The starting design is a 90-residue helical minibinder that rests its first two helices against a mostly helical face of its target, a PIN domain-containing protein.

Target sequence: MASKIFIDANVLLDFTLKRDNYPVTRQLFSHIVAGKVAAFVTPSVIHITAYWLVKAYGNSKTKEILLGLLAHIKVIDTSHEIVLNAISSRMTDIEDALQYYTALHFQTDYFISEDKKLKKSAIASLPVFTVKEFLALL

Starting design: MLSLTERLYYSLYLIYYFFPDGEKKLSDEEIKEFLKNAAKNIKKDENKKYTEEEVKEFVDEAFKKHPEISKYFEKSKPLLISSAIEILAN

Computed backbone of the complex, before any changes:
């Protein structure tokens, strides 16, 4: 059974904008596109990603990139109850809490982020790994 | 709602744009693996079975519509068709 991962917006941007961490994120996305890893995002991750991609590539190219990504990654919803759980949690960053608790409720196996503060706030059932840390498990 | 042609096109676009990046072409095995997974996702989402003829038309249409895809995957087109048929027509 393929591992289920949640991908935060910065990891997605590292790949799509070919930023400094692109070589590492390219390895991750090769596993996702091959179907060896099941990857999930929220609509807000797509929103954040699209904002920066439009600035870099314009609207038309951004749509093509996002539709290409969505052939391989899945969008999961954040219900009213997940929002209440996230905001009432000990996580001080509300955006992080919303993404983390959505991924937790969906029962993903790993939350993929470079955010060290988020990693320290993670609970045992959903650890936060960098892309490099996750690739070392494969 | 995206058509079969559009869904496969965007998957091929992602593969074309990000993975070869001009350094090294993707191997036939990589292309096959990536396309089979894209086709599995389409089948799962649409809960449909296609005929072999429909799948061939889908790939042909995507190639005609998008010259950059056609050029890059020209030699791999039979592999793309056979891989897509394996998943979408079975």
């Amino acid at each position: 059974m393929a591992s289920k991962i949640f991908i935060d917006a910065n990891v997605l941007l590292d790949f799509t904008l070919k930023r400094d961490n692109y070589p590492v994120t390219r390895q991750l996305f090769s596993h996702i596109v091959a179907g060896k890893v099941a990857a999930f995002v929220t609509p807000s991750v797509i929103h954040i990603t699209a904002y920066w991609l439009v600035k870099a590539y314009g609207n038309s190219k951004t749509k093509e990139i996002l539709l290409g990504l969505l052939a391989h990654i899945k969008v999961i919803d954040t219900s009213h109850e997940i929002v209440l759980n996230a905001i009432s949690s000990r996580m001080t960053d509300i955006e992080d809490a919303l993404q983390y608790y959505t991924a937790l409720h969906f029962q993903t196996d790993y939350f993929i982020s470079e955010d060290k503060k988020l990693k320290k706030s993670a609970i045992a059932s959903l650890p936060v790994f960098t892309v490099k840390e996750f690739l070392a498990l494969l | 709602m995206l058509s079969l042609t559009e869904r496969l096109y965007y998957s091929l676009y992602l593969i074309y744009y990000f993975f070869p990046d001009g350094e090294k072409k993707l191997s036939d095995e990589e292309i096959k693996e990536f396309l089979k997974n894209a086709a599995k996702n389409i089948k799962k989402d649409e809960n449909k079975k296609y005929t072999e003829e429909e799948v061939k038309e889908f790939v042909d249409e995507a190639f005609k519509k998008h010259p950059e895809i056609s050029k890059y995957f020209e030699k791999s087109k039979p592999l793309l068709i056979s891989s897509a048929i394996e998943i979408l027509a079975n």

Along the binder's first helix, Tyr9, Tyr10 and Tyr13 gather around target Glu64, while Phe18 and the loop residue Phe19 reach target Phe15. The second helix crosses target Val33 and Ala34. All structures and binding outcomes here are computational estimates, with no measurement behind them. Each design is compared with the parent sequence, the best so far, and its substitutions are kept only if it comes out ahead.

## Design 1

What happens when the binder takes L14K and F34V?

Predicted affinity decreases sharply, and no reliable pose emerges. Binder Leu14 normally lies against target Gly68 and Leu69, and Phe34 covers target Ser30, Val33 and Ala34. Lysine would put a charge on a nonpolar patch and valine would cover less surface, so either could be responsible.

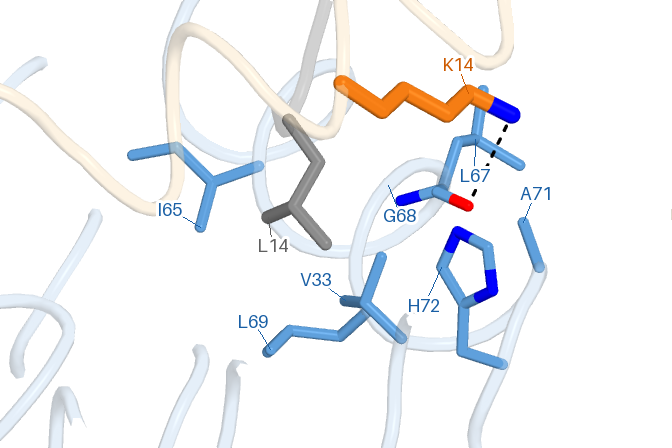
L14K beside target Gly68 and Leu69, with the old side chain gray, the new one orange and target residues blue. Throughout, dashed lines are the polar contacts of just the one model drawn; some don't hold up in repeat predictions, and the text doesn't count them.

## Design 2

Does Y17D, in the first helix, help or hurt?

It is expected to help. Binder Tyr17 touches and hydrogen-bonds to target Lys61, whereas aspartate forms a salt bridge with it and a backbone hydrogen bond with target Lys18. A negative charge plausibly suits these lysines. Y17D enters the parent sequence.

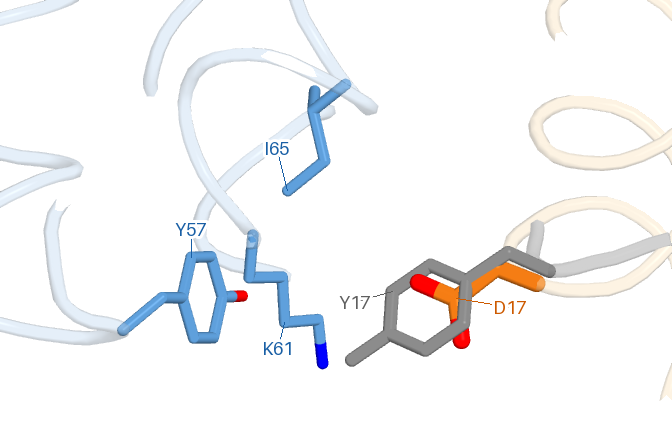
Y17D with target Tyr57, Lys61 and Ile65.

## Design 3

How do L2W and E33Y fare together?

The design comes out far behind in the prediction, without a dependable pose. Binder Leu2 only grazes target Leu67, but Glu33 rests on target Ala34 and pairs with Lys36. Tyrosine cannot keep that salt bridge, though the bulky tryptophan may also contribute.

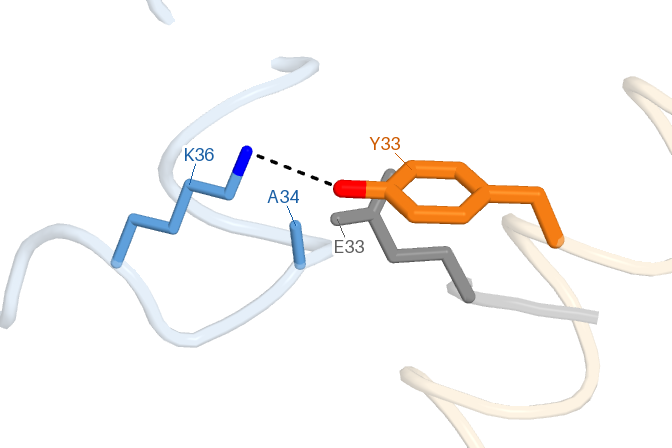
E33Y near target Ala34 and Lys36.

## Design 4

What follows from Y10L with P20Y?

The pair is expected to hurt badly, leaving the binder's placement uncertain. Leucine removes the broad ring that binder Tyr10 lays on target Glu64 and Leu67. Binder Pro20 hardly reaches target Arg26, but its rigidity may shape the loop.

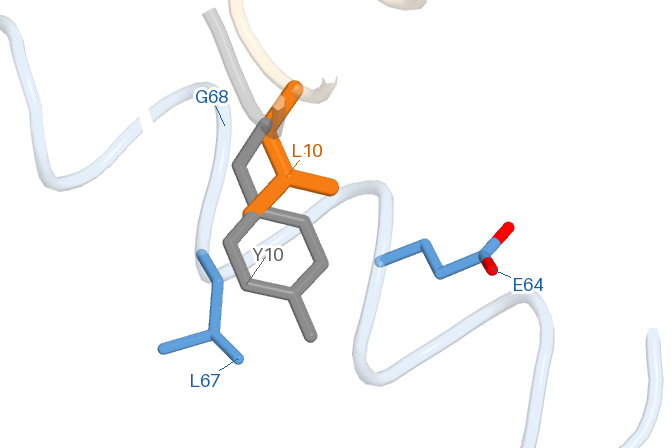
Y10L beside target Glu64, Leu67 and Gly68.

## Design 5

Where do Y9F and E33R leave the design?

It comes out far behind in the prediction and has no trustworthy pose. Phenylalanine lacks the hydroxyl that binder Tyr9 offers target Glu64, and arginine would face target Lys36 with a like charge. Either lost polar interaction could matter.

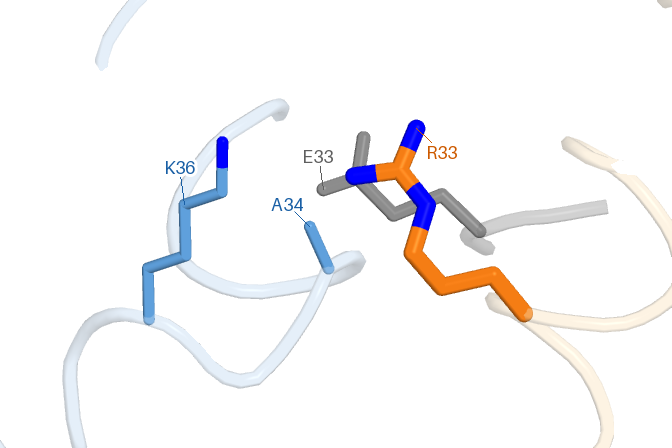
E33R with target Ala34 and Lys36.

## Design 6

What do the neighboring substitutions D17I and F18V do?

Predicted affinity increases greatly, and both join the parent sequence. Binder residue 17 trades its salt bridge with target Lys61 for packing against Phe15. Binder Val18 keeps target Phe15 but leaves Thr16, Lys18 and Ile65 for Phe29 and Ser30. Binder Leu14 and Ile15 gain contact with target Val33, while binder Phe19 loses target Phe15 and Phe29. Compact, branched side chains seem to seat the helix better, though neither substitution can be credited alone.

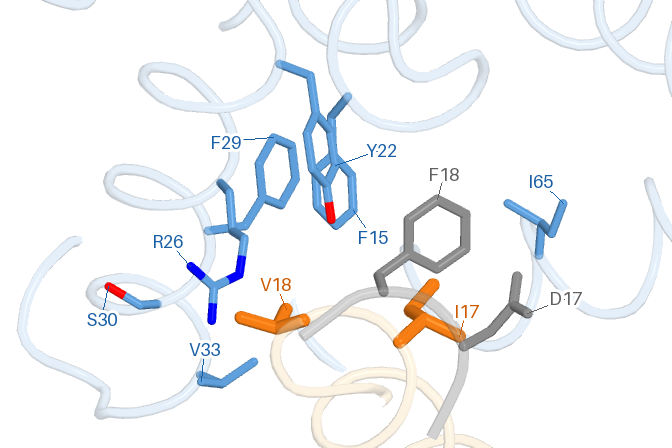
D17I and F18V among target Phe15, Arg26, Phe29 and Ser30.

## Design 7

How does the first helix respond to Y10R and Y13W?

Predicted affinity decreases steeply, with no convincing pose. In the parent sequence, Tyr10 lies across target Glu64, Leu67 and Gly68, and Tyr13 meets target Glu64 and Ile65. Arginine might attract the glutamate but sacrifices ring packing, and tryptophan may be too large.

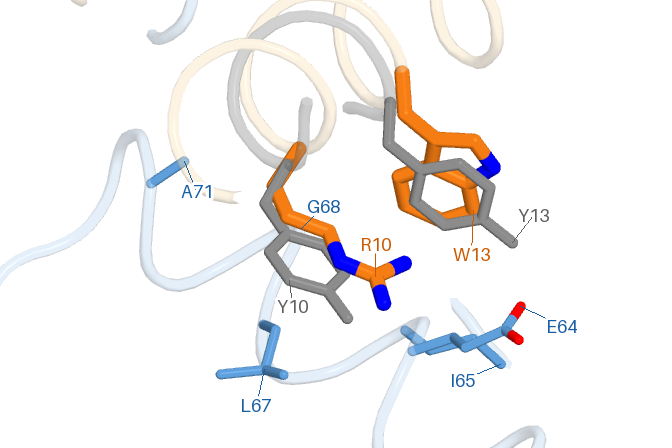
Y10R and Y13W near target Glu64, Ile65 and Leu67.

## Design 8

What is the effect of I17F plus F34M?

They are expected to hurt. Binder Ile17 sits against target Phe15, whereas phenylalanine merely brushes target Lys18. Binder Met34 holds target Val33 but loses Ala34. Both replacements are hydrophobic, which suggests that shape matters too.

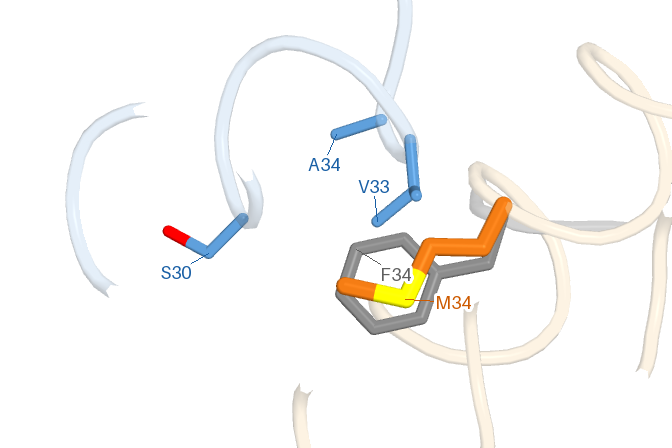
F34M with target Ser30, Val33 and Ala34.

## Design 9

What if E23K and E33K reverse two binder charges?

The design comes out far behind in the prediction. Binder residue 23 loses its salt bridge to target Arg26, and Lys33 sets a positive charge beside target Lys36, formerly a salt-bridge partner. This basic stretch of the target appears to prefer acidic neighbors.

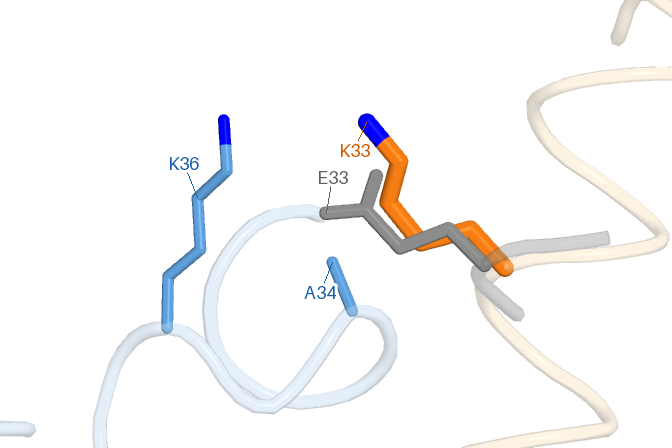
E33K beside target Ala34 and Lys36.

## Design 10

How does a design with L14H and I15A compare?

Its predicted affinity decreases greatly, and its pose is unresolved. Binder Leu14 ordinarily nestles among target Val33, Gly68, Leu69 and His72, with binder Ile15 also on Val33. A more polar histidine and a shorter alanine probably undermine this hydrophobic center.

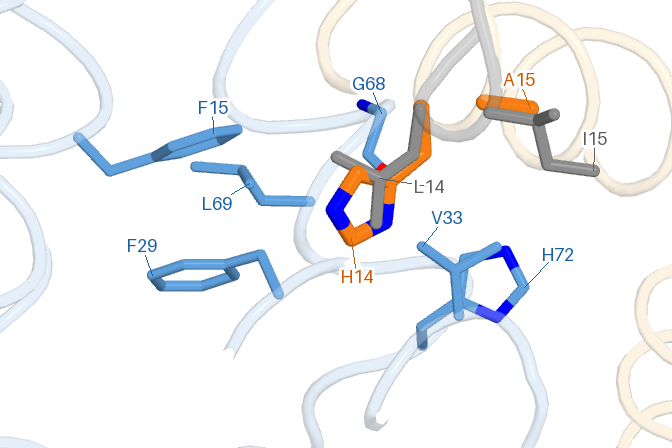
L14H and I15A among target Val33, Gly68, Leu69 and His72.

## Design 11

Do N41S and A62L help or hurt?

Together they are expected to hurt. Binder Asn41 lightly touches target Ala71 and His72, and serine skims only Ala71. Binder residue 62, in the third helix, has no lasting target contact either way. These small differences do not explain the result.

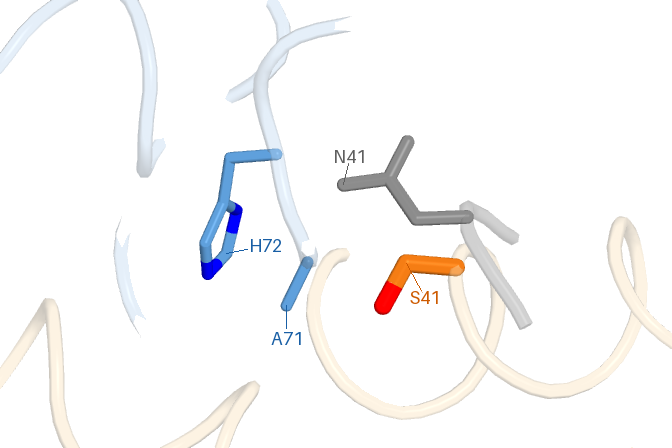
N41S near target Ala71 and His72.

## Design 12

What does E23R do on its own?

Predicted affinity decreases sharply. The binder loop loses its salt bridge from Glu23 to target Arg26, and the new arginine finds no steady partner. As a lone substitution, this points more directly to the value of negative charge here.

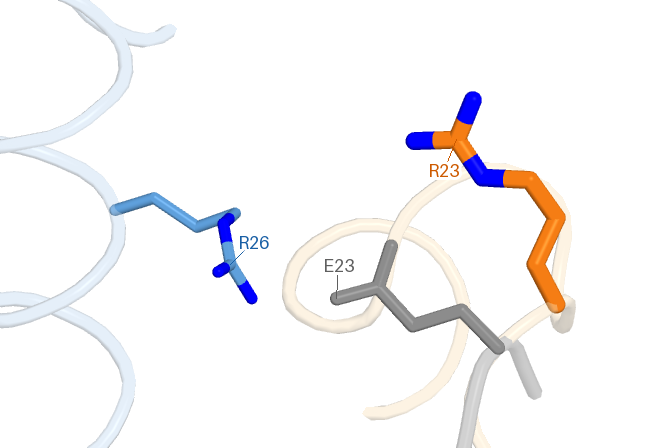
E23R with target Arg26.

## Design 13

How much difference does Y13L make?

The prediction is essentially level, so the parent sequence keeps Tyr13. Leucine stays against target Glu64 but loses Ile65, while binder Tyr10 gains a hydrogen bond to Glu64. These changes may offset each other, and the ring at position 13 seems dispensable.

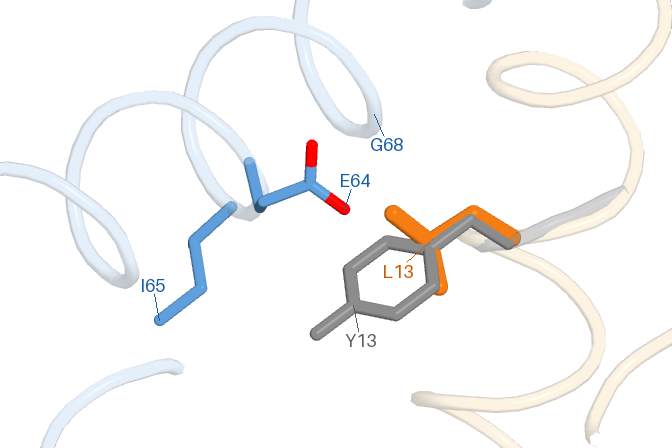
Y13L beside target Glu64, Ile65 and Gly68.

## Design 14

What comes of combining V18W and E33V?

The combination is expected to hurt greatly. Binder Trp18 leaves target Phe29 and Ser30 for much the same surface that Phe18 occupies in earlier designs, and binder Ile17 loses target Phe15. The large ring may unseat the helix, but binder residue 33 also forfeits its salt bridge to target Lys36.

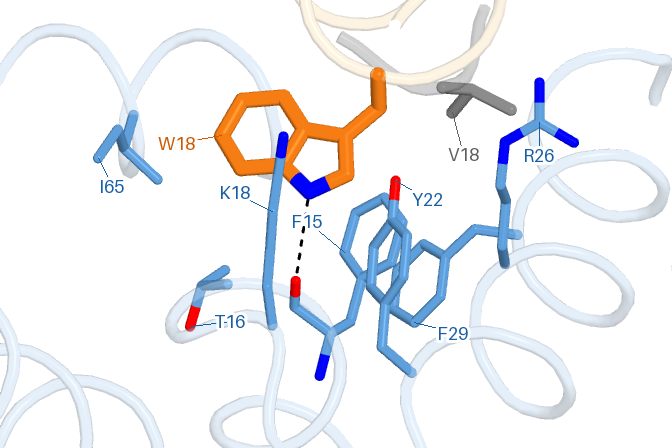
V18W among target Phe15, Thr16, Lys18, Tyr22 and Ile65.

## Design 15

Which way does S11H move the design?

It comes out behind in the prediction. Binder Ser11 only skirts target Ala71 and His72, whereas histidine presses on the alanine and hydrogen-bonds to His72. The added contacts do not explain the decline, though burying a larger polar group may carry a cost.

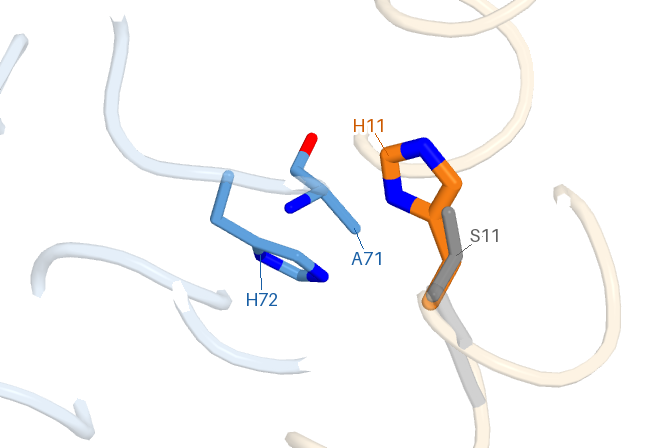
S11H with target Ala71 and His72.

## Design 16

What results from K24E and A62V?

Predicted affinity increases, and the parent sequence takes both. Neither binder position, 24 in a loop or 62 in the third helix, steadily contacts the target before or after. Longer-range attraction to the target's basic residues or a change within the binder's fold is possible, but the contacts give no answer.

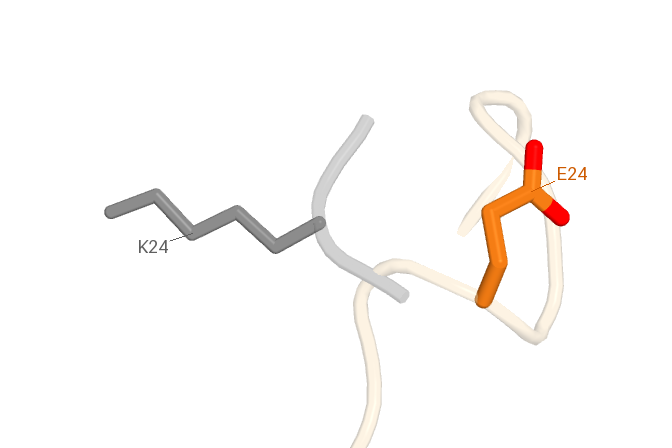
K24E, with the old binder laid onto the new pose and no target residue near enough to draw.

## Design 17

How do I17Y and P20V affect the binder?

They put it far behind in the prediction. Binder residue 17 gives up target Phe15 for a glancing touch on Lys18, and binder Val18 loses target Phe29. This echoes I17F and suggests a ring fits poorly here, although replacing proline, which lightly touches target Arg26, may also loosen the loop.

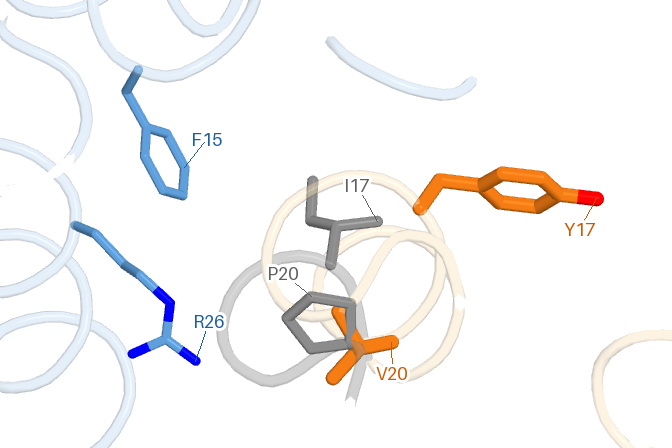
I17Y and P20V near target Phe15 and Arg26.

## Design 18

What happens with I15K alone?

It is expected to hurt severely. Binder Ile15 leans on target Val33, while lysine keeps no stable target contact. Binder Ile17, Val18 and Phe34 also lose target Phe15, Phe29 and Ala34, respectively, so the isoleucine appears to support packing well beyond its own site.

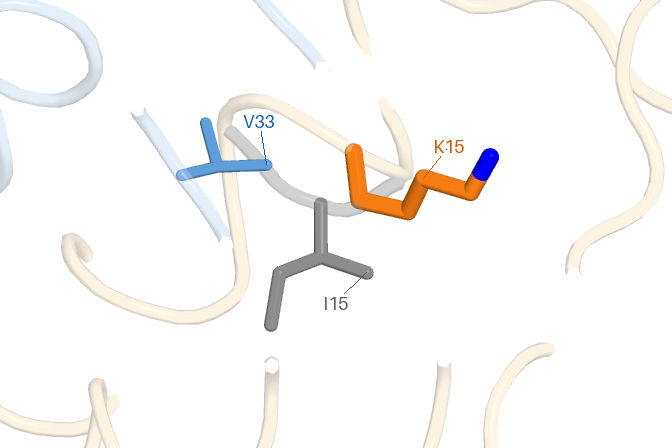
I15K beside target Val33.

## Design 19

What is the outcome of I15L with F34T?

Predicted affinity decreases greatly. Binder Leu15 still meets target Val33, and binder Thr34 touches that valine and hydrogen-bonds to its backbone but loses target Ala34. Binder Asn37 and Asn41 lose their hydrogen bonds to the target. Removing the ring may shift the second helix, though a role for leucine cannot be excluded.

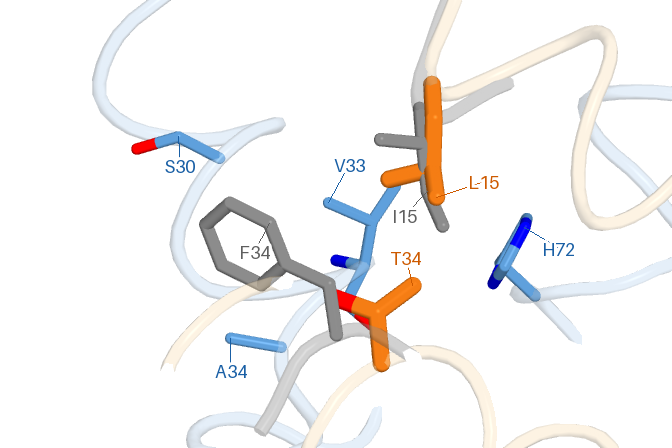
I15L and F34T with target Ser30, Val33, Ala34 and His72.

## The resulting binder

Design 16 is the best overall and comes out far ahead of the start in the prediction, with a confidently modelled interface. Its net substitutions are Y17I, F18V, K24E and A62V.

Final sequence: MLSLTERLYYSLYLIYIVFPDGEEKLSDEEIKEFLKNAAKNIKKDENKKYTEEEVKEFVDEVFKKHPEISKYFEKSKPLLISSAIEILAN

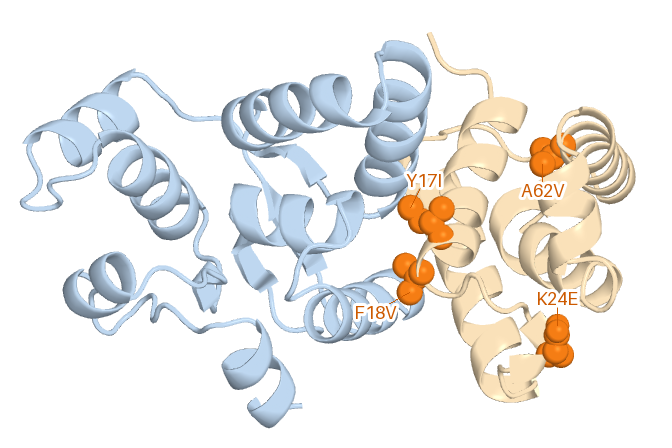
The final complex, with the target pale blue, the binder pale orange and side chains that differ from the start as orange spheres.

The predictions favor an aliphatic center on the binder's first helix: Leu14 between target Val33 and Leu69, Ile15 on target Val33, and Ile17 and Val18 against target Phe15, with the valine also reaching target Phe29. They favor keeping the flanking rings of binder Tyr10 and Phe34, although both are only replaced alongside other substitutions. Position 13 accepts leucine as readily as tyrosine.

Around this center, the favored design has hydrogen bonds from binder Tyr9 to target Glu64, from Asn37 to the backbone of target Val33, and from Ser11 and Asn41 to target His72, plus a salt bridge from Asp45 to target Lys74. The predictions also prefer glutamate at binder positions 23 and, less certainly, 33, near target Arg26 and Lys36, although those salt bridges are not evident in the final model.

What the predictions disfavor is positive charge at those acidic positions, charged or polar side chains at binder positions 14 and 15, histidine at 11, and large rings at 17 and 18, where the compact, branched pair is expected to fit best.